# A nanobody against a Kitasatospora tail assembly chaperone

The starting design is a nanobody that sits against a helical surface of the tail assembly chaperone from Kitasatospora cheerisanensis KCTC 2395, touching it with all three binding loops (CDRs).

Target: MTNTPVSLAGLMQEAEQTYTGLPIELRAGGTATLLNPVMLDDETREHAVELMAALDAADGTSIGDQVDAVRTALVSVADDQDAVHEEIRDWPVPALLLVLQHYMKAVQLGEASSSSS

Starting design: QVQLVESGGGLVQAGDSLTLSCAASGRIPSDGVLGWFRQHPGKEREFVASILIVFGITYYADSVKGRFTISRDDVKNMVYLQMNSLKPEDTAVYYCAARLYYRPPRRAENYDYWGQGTQVTVSS

The predicted pose of the binder on its target:
Amino acid sequence: MTNTPVSLAGLMQEAEQTYTGLPIELRAGGTATLLNPVMLDDETREHAVELMAALDAADGTSIGDQVDAVRTALVSVADDQDAVHEEIRDWPVPALLLVLQHYMKAVQLGEASSSSS
Amino acid sequence: QVQLVESGGGLVQAGDSLTLSCAASGRIPSDGVLGWFRQHPGKEREFVASILIVFGITYYADSVKGRFTISRDDVKNMVYLQMNSLKPEDTAVYYCAARLYYRPPRRAENYDYWGQGTQVTVSS
Repeated sequence: MTNTPVSLAGLMQEAEQTYTGLPIELRAGGTATLLNPVMLDDETREHAVELMAALDAADGTSIGDQVDAVRTALVSVADDQDAVHEEIRDWPVPALLLVLQHYMKAVQLGEASSSSS
Repeated sequence: QVQLVESGGGLVQAGDSLTLSCAASGRIPSDGVLGWFRQHPGKEREFVASILIVFGITYYADSVKGRFTISRDDVKNMVYLQMNSLKPEDTAVYYCAARLYYRPPRRAENYDYWGQGTQVTVSS
């Protein structure tokens, strides 16, 4: 138990572990992260939230447009958007849908993640 | 790979309407972004409007919202800027721009391909 004052740097270090994202292994080497929307800057977050909401409402679109929409939304949340685009642009449909599913679980602000640890 | 050619600029009077067109040669993937920017005399290029191709979602600068409309013709590979209720403050060179995959659409540095620009002059 400490009465140490909170600092911006300390809080941001804690935020990176609290608002988890989804790491993506890059075939070119290294990793990139599909970030929790909370960790994005304000402009990027506004657009990413809008794109993710549009995926939920995408009734009646072609399967090709749905896949392109998923790719676009995943790139929008990346810490390195160019690297993630290069990695996922040729992923087959099952991989894109599964990575989206994993991402939504990792960033969900659900009851389980905010309760006890 | 992608060339953009604007047309439809000219001299008009305040209150008039004008439609700018941008023809794209080369493929712009559906996960790309198309936009219009403008440059006032002696100033930096500023955002006007953009469209996210696959979503059809549009964004506008506050100064043109309600007056300007961006639209796209997928078959003709064209993007349009309908400008209504033009003001002398809208006088600028207008540029069409493209990005072949998503980046935030309001920032000029996120666009890789640019047209030559078309002059719009609005006299009072």

Numbering runs sequentially along each chain and follows no antibody scheme. CDR1 reaches the target's Asp68, while CDR2 lies over a largely nonpolar patch around target Leu51. CDR3 stretches from target Glu43 and His47 across to Gln81, Asp82 and His85.

All structures and effects on binding here are computed, so they are plausible estimates rather than measurements. Each candidate makes one change to the reference, the best design so far, and is compared with it.

## p.Tyr102Asp

What happens when a small acid replaces this CDR3 tyrosine? The change is predicted to be deleterious. Binder Tyr102 rests against target Leu51, Thr72, Val75 and Ser76 and hydrogen-bonds to His47. Aspartate keeps that bond and touches His47 and Thr72, but leaves the rest. Losing the ring's cover over nonpolar side chains probably outweighs the contacts gained elsewhere.

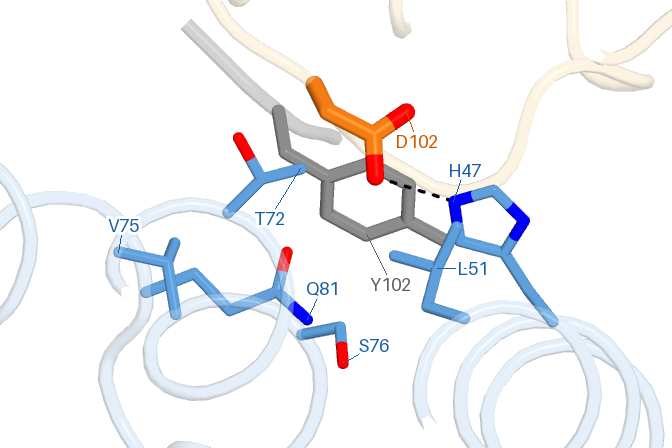
The p.Tyr102Asp change, old side chain in gray and new in orange, with target His47, Leu51, Thr72, Val75 and Ser76 in blue. These views use one predicted model apiece and draw its polar contacts as dashes; only those that persist from model to model count as bonds in the text.

## p.Pro105Lys

How does lysine fare in place of this CDR3 proline? It is predicted to be strongly deleterious. Binder Pro105 lies against target His47, whereas the candidate cannot be placed reliably on the target. Proline restricts the backbone and may hold the loop in shape, though there are no dependable new contacts to confirm this.

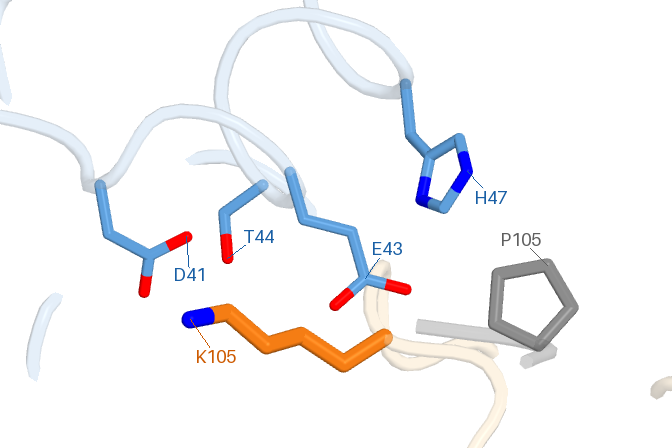
The p.Pro105Lys variant laid onto the reference pose, with target Asp41, Glu43, Thr44 and His47.

## p.Tyr101Leu

Can leucine stand in for the binder's Tyr101? The prediction is strongly deleterious. This CDR3 tyrosine hydrogen-bonds to target Asp82 and leans on both Asp82 and His85. With leucine, the binding arrangement becomes uncertain. Leucine has neither a hydroxyl nor a flat ring, and either could matter on this polar patch.

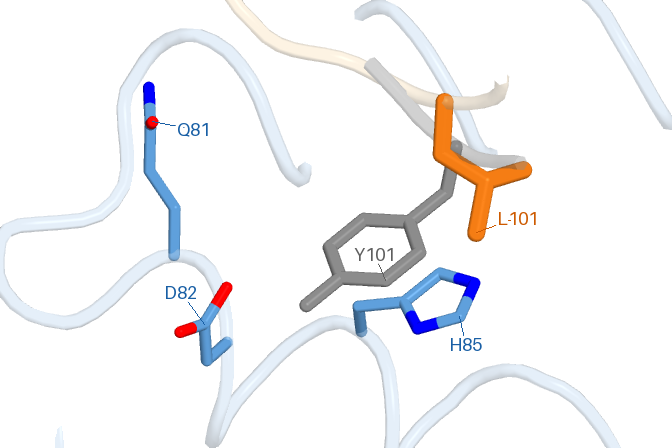
The p.Tyr101Leu change beside target Gln81, Asp82 and His85.

## p.Arg106Gly

What follows from removing the side chain at CDR3 position 106? Glycine is predicted to be deleterious. The arginine touches target Glu43, and without it no trustworthy placement emerges. Losing a positive charge near an acid could contribute, as could a more flexible backbone.

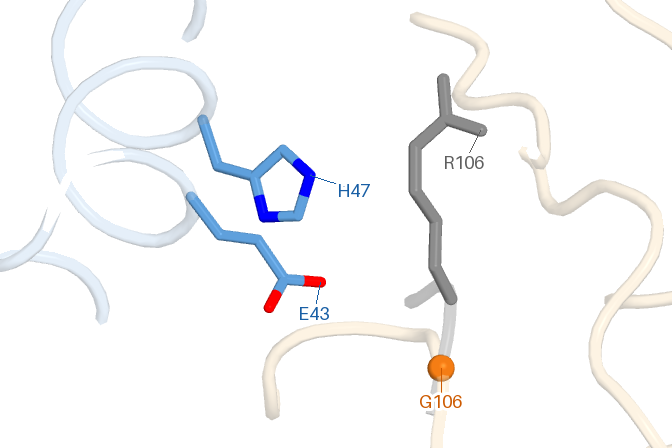
The p.Arg106Gly change with target Glu43 and His47.

## p.Ile57Glu

How does an acid do at CDR2 position 57? This candidate's change is predicted to be strongly deleterious. Binder Ile57 rests on target Glu50, so glutamate would bring like charges together. Repulsion is a reasonable inference, although the candidate's position on the target is too uncertain to show it.

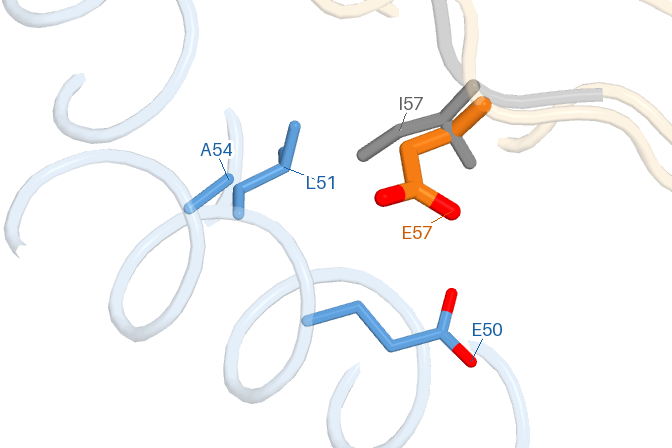
The p.Ile57Glu change near target Glu50, Leu51 and Ala54.

## p.Pro104Leu

What does leucine do in place of the binder's Pro104? It is predicted to be strongly beneficial. This CDR3 proline only grazes target Glu43, Thr44, His47 and Gln81, while leucine settles against Glu43 and His47. Its longer reach seems to fill available space, since even polar residues offer carbon surfaces for packing. Binder Arg103 and Arg106 give up their packing against target Gln81 and Glu43, respectively. This candidate becomes the reference.

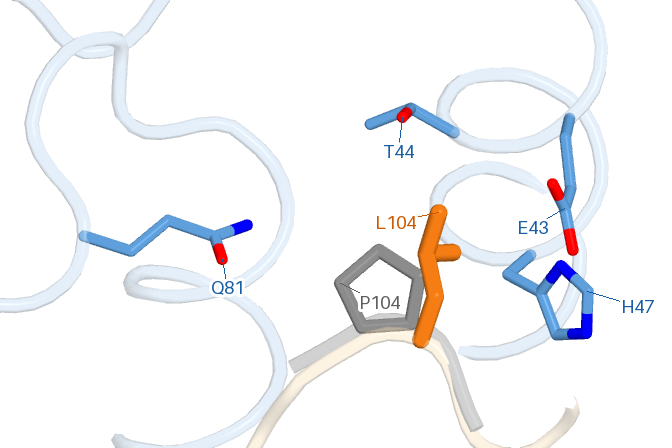
The p.Pro104Leu change among target Glu43, Thr44, His47 and Gln81.

## p.Asp31Glu

Does lengthening this CDR1 acid by one carbon matter? The change is predicted to be beneficial. Binder Asp31 hardly reaches the target, but glutamate forms a salt bridge with target Arg71 and lies against Asp68. Approaching Asp68 brings like charges close, a cost that the new interactions apparently outweigh. Glu31 joins Leu104 in the reference.

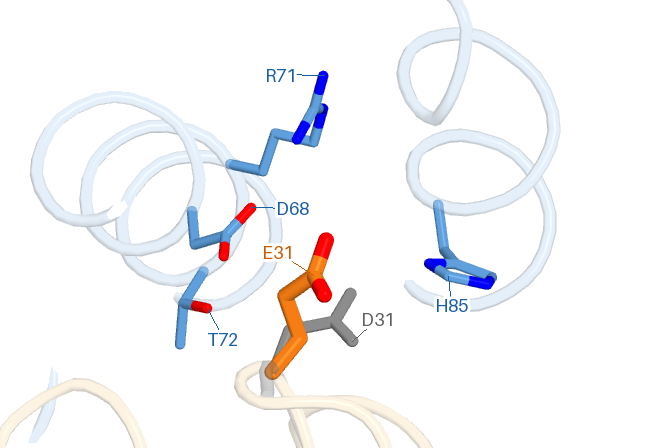
The p.Asp31Glu change with target Asp68, Arg71, Thr72 and His85.

## p.Leu104Arg

What if the binder's Leu104 becomes arginine? A strongly deleterious effect is predicted. In the current reference, leucine fits against target Glu43, Thr44 and His47. Arginine trades this for a hydrogen bond to Thr44, with no salt bridge to Glu43. Despite some gains elsewhere, binder Tyr59 loses target Glu50 and binder Phe55 loses target Thr72, suggesting that the disturbance spreads to CDR2.

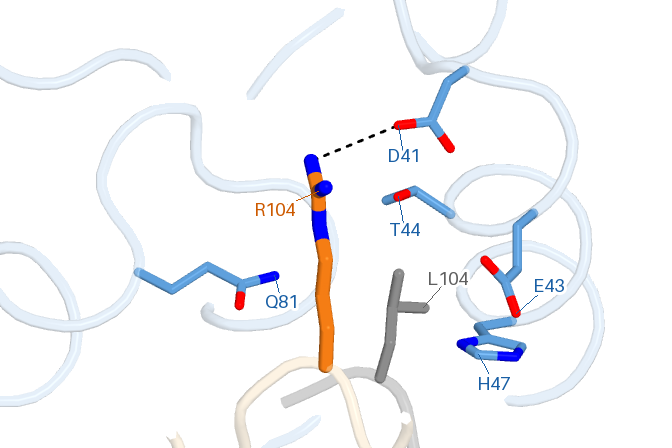
The p.Leu104Arg change among target Asp41, Glu43, Thr44, His47 and Gln81.

## p.Tyr59Pro

How does proline compare with this CDR2 tyrosine? It is predicted to be deleterious. Binder Tyr59 both packs and hydrogen-bonds with target His47 and Glu50. Proline makes no lasting contact, presumably because it is too short and cannot donate a hydrogen bond.

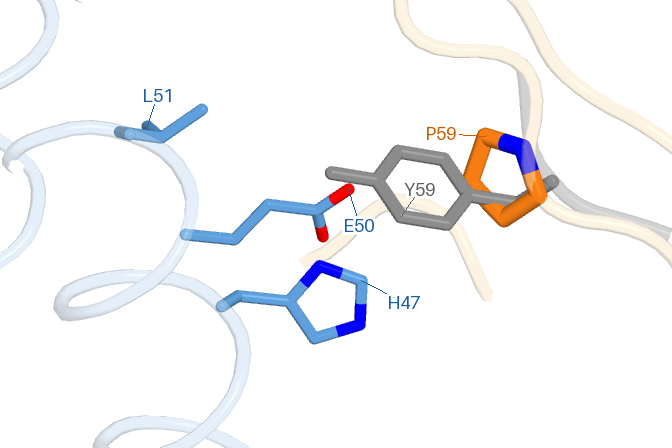
The p.Tyr59Pro change beside target His47, Glu50 and Leu51.

## p.Leu52Phe

What comes of an aromatic ring at CDR2 position 52? The result is predicted to be strongly deleterious. Binder Leu52 meets target Leu51, but phenylalanine finds no stable partner. Nearby, binder Phe55 leaves target Leu51 and Thr72 and picks up Ala58. The bulkier ring probably fits poorly and displaces its neighbour.

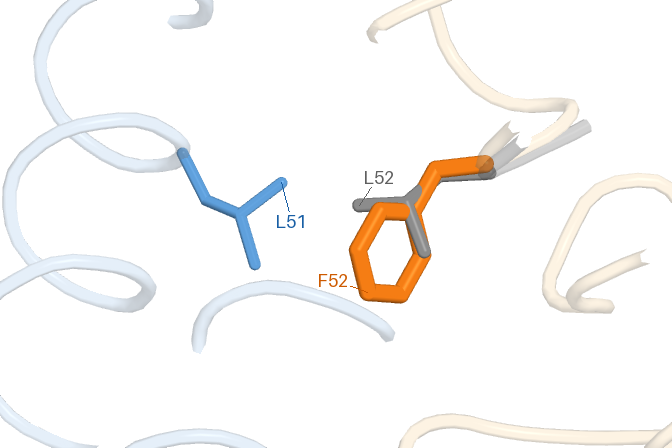
The p.Leu52Phe change next to target Leu51.

## p.Leu52Ile

And what of isoleucine at the same position? This change is predicted to be beneficial. Isoleucine keeps the contact with target Leu51, and binder Val54 now also reaches target Thr72. Branching closer to the backbone, with no added bulk, may seat CDR2 more snugly. The reference now carries Ile52 along with Glu31 and Leu104.

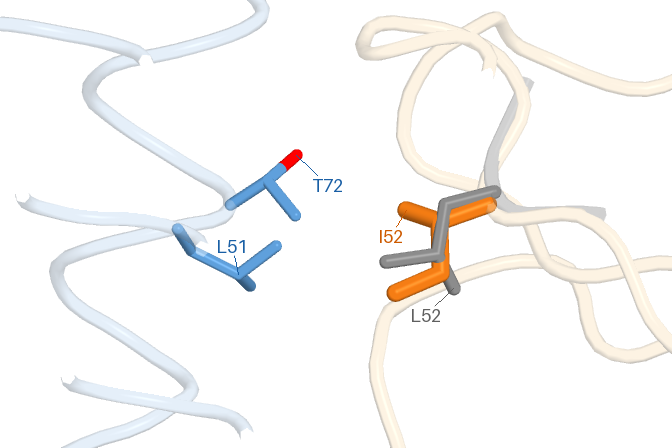
The p.Leu52Ile change with target Leu51 and Thr72.

## p.Tyr102Lys

How does a positive charge fare at binder position 102? Lysine is predicted to be strongly deleterious. The tyrosine covers target Leu51, Thr72, Val75 and Ser76, and the candidate has no convincing bound arrangement. Together with the aspartate result, this suggests that the patch prefers a broad, uncharged ring to a charge of either sign.

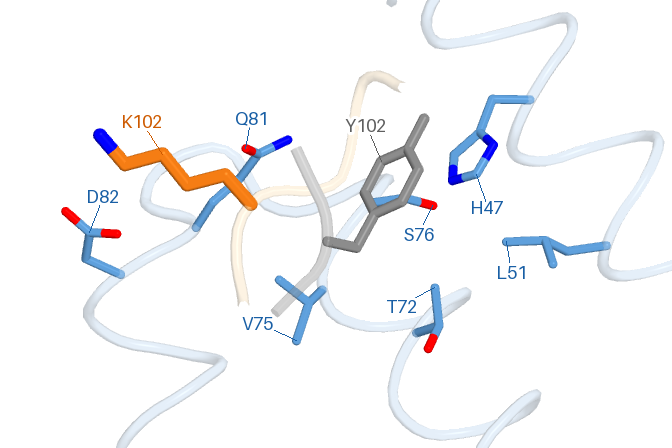
The p.Tyr102Lys change with target residues including Leu51, Thr72, Val75 and Ser76.

## p.Phe55Ile

Can isoleucine take over from this CDR2 phenylalanine? The swap is predicted to be strongly deleterious. Binder Phe55 spans target Leu51, Ala54, Leu55, Ala69 and Thr72. Isoleucine retains Leu51 and the alanines but misses Leu55 and Thr72. Being hydrophobic appears insufficient here without the reach of the ring.

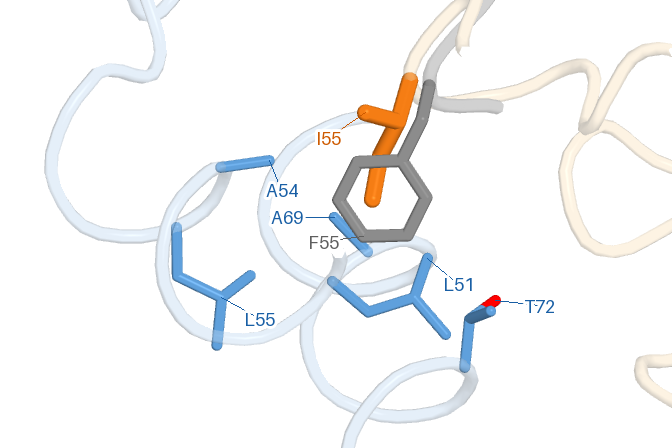
The p.Phe55Ile change among target Leu51, Ala54, Leu55, Ala69 and Thr72.

## p.Tyr59His

What happens when histidine replaces the binder's Tyr59? The effect is predicted to be about neutral. Histidine still lies against target His47 and hydrogen-bonds to Glu50, although packing against Glu50 is lost. A smaller polar ring seems able to do the work that proline cannot. The reference keeps tyrosine.

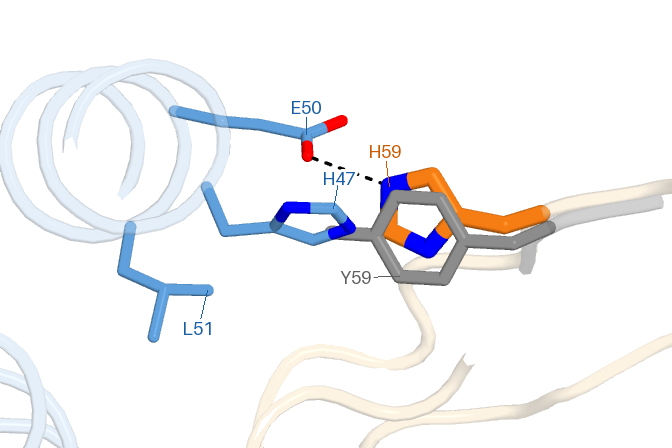
The p.Tyr59His change beside target His47, Glu50 and Leu51.

## p.Arg103Tyr

How does tyrosine compare with arginine at CDR3 position 103? It is predicted to be deleterious. Arginine hydrogen-bonds to target Gln81 and forms a salt bridge with Asp82, whereas tyrosine simply rests on Gln81. The missing polar interactions are a likely cause, though binder Tyr102 also loses touch with target Val75.

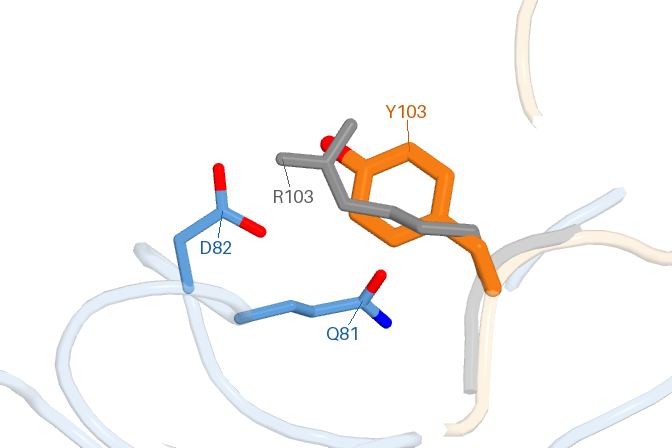
The p.Arg103Tyr change with target Gln81 and Asp82.

## p.Phe55Leu

What does leucine offer in place of the binder's Phe55? The prediction is deleterious, though less so than for isoleucine. Leucine likewise keeps target Leu51, Ala54 and Ala69 while losing target Leu55 and Thr72, and binder Val54 also parts from Thr72. Reach again seems important, but the contacts do not clearly explain why the two isomers differ.

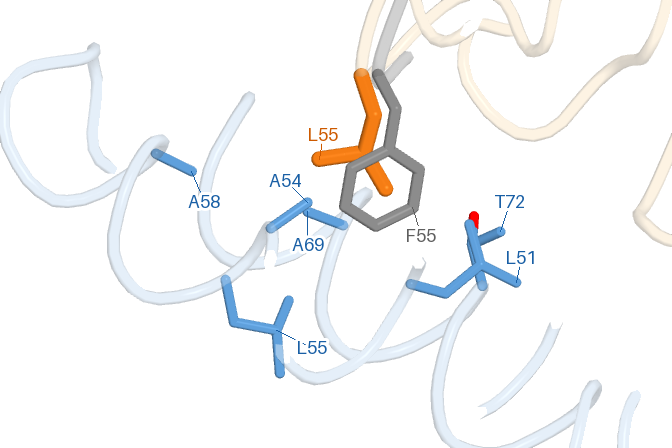
The p.Phe55Leu change among target Leu51, Ala54, Leu55, Ala58, Ala69 and Thr72.

## p.Ser30Thr

Does an extra methyl group at CDR1 position 30 make a difference? The change is predicted to be essentially neutral. Serine and threonine both hydrogen-bond to target Asp68, and the methyl adds no contact. Serine stays in the reference.

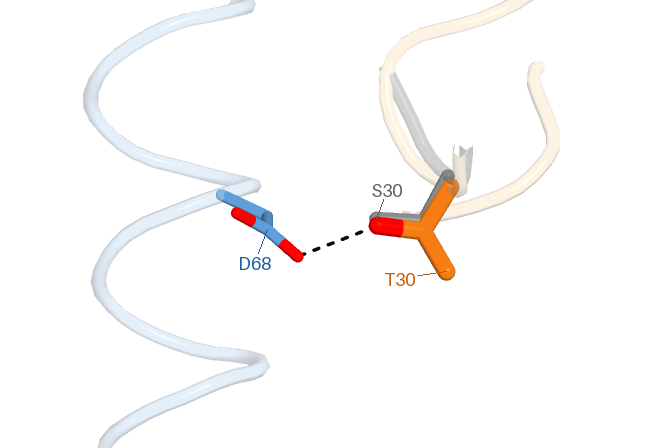
The p.Ser30Thr change next to target Asp68.

## p.Leu104Phe

What if phenylalanine takes the place of the binder's Leu104? It is predicted to be deleterious. Both side chains lie against target Glu43, Thr44 and His47, and binder Arg106 even gains a contact with His47. The contacts therefore do not explain the result; the rigid ring may simply match the surface less well.

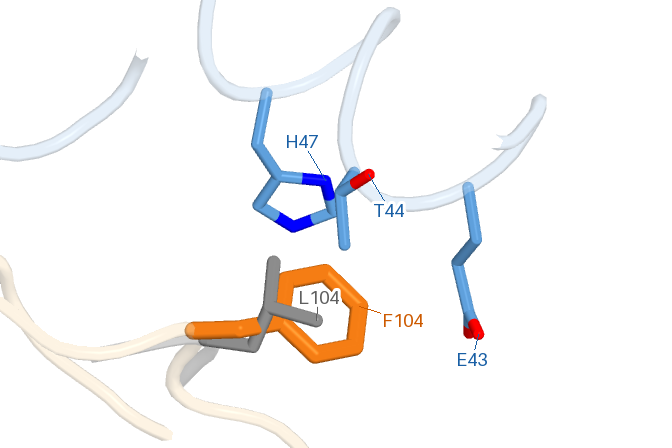
The p.Leu104Phe change with target Glu43, Thr44 and His47.

## The final design: p.Asp31Glu, p.Leu52Ile and p.Pro104Leu

The best design overall carries these three changes. Together they are predicted to be strongly beneficial relative to the start, and the interface is modelled with confidence. It also includes a salt bridge from binder Arg107 to target Glu43.

Final design: QVQLVESGGGLVQAGDSLTLSCAASGRIPSEGVLGWFRQHPGKEREFVASIIIVFGITYYADSVKGRFTISRDDVKNMVYLQMNSLKPEDTAVYYCAARLYYRLPRRAENYDYWGQGTQVTVSS

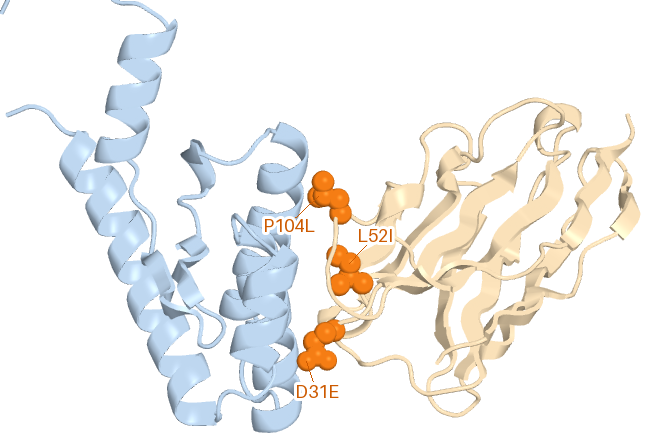
The whole final complex, with the target in pale blue, the binder in pale orange and the side chains that differ from the start as orange spheres.

## What this target wants from a binder

The predictions favor aromatic rings over the largely nonpolar centre around target Leu51 and Thr72, supplied by binder Phe55 and Tyr102. Beside them, they favor medium-sized aliphatic side chains: isoleucine at binder position 52, against target Leu51, and leucine at binder position 104, against target Glu43, Thr44 and His47.

Around the polar rim, they favor matched charges and hydrogen bonds. Binder Glu31 reaches target Arg71, while binder Tyr101, Arg103 and the untested Arg99 engage target Asp82. Tyrosine or histidine serves at binder position 59, and serine or threonine at 30.

In the binder, the predictions argue against a charge at 102, smaller aliphatic residues at 55, phenylalanine at 52 or 104, arginine at 104, proline at 59 and an acid at 57, next to target Glu50. They also favor keeping binder Tyr101, Arg103, Pro105 and Arg106, although each is compared with only one alternative.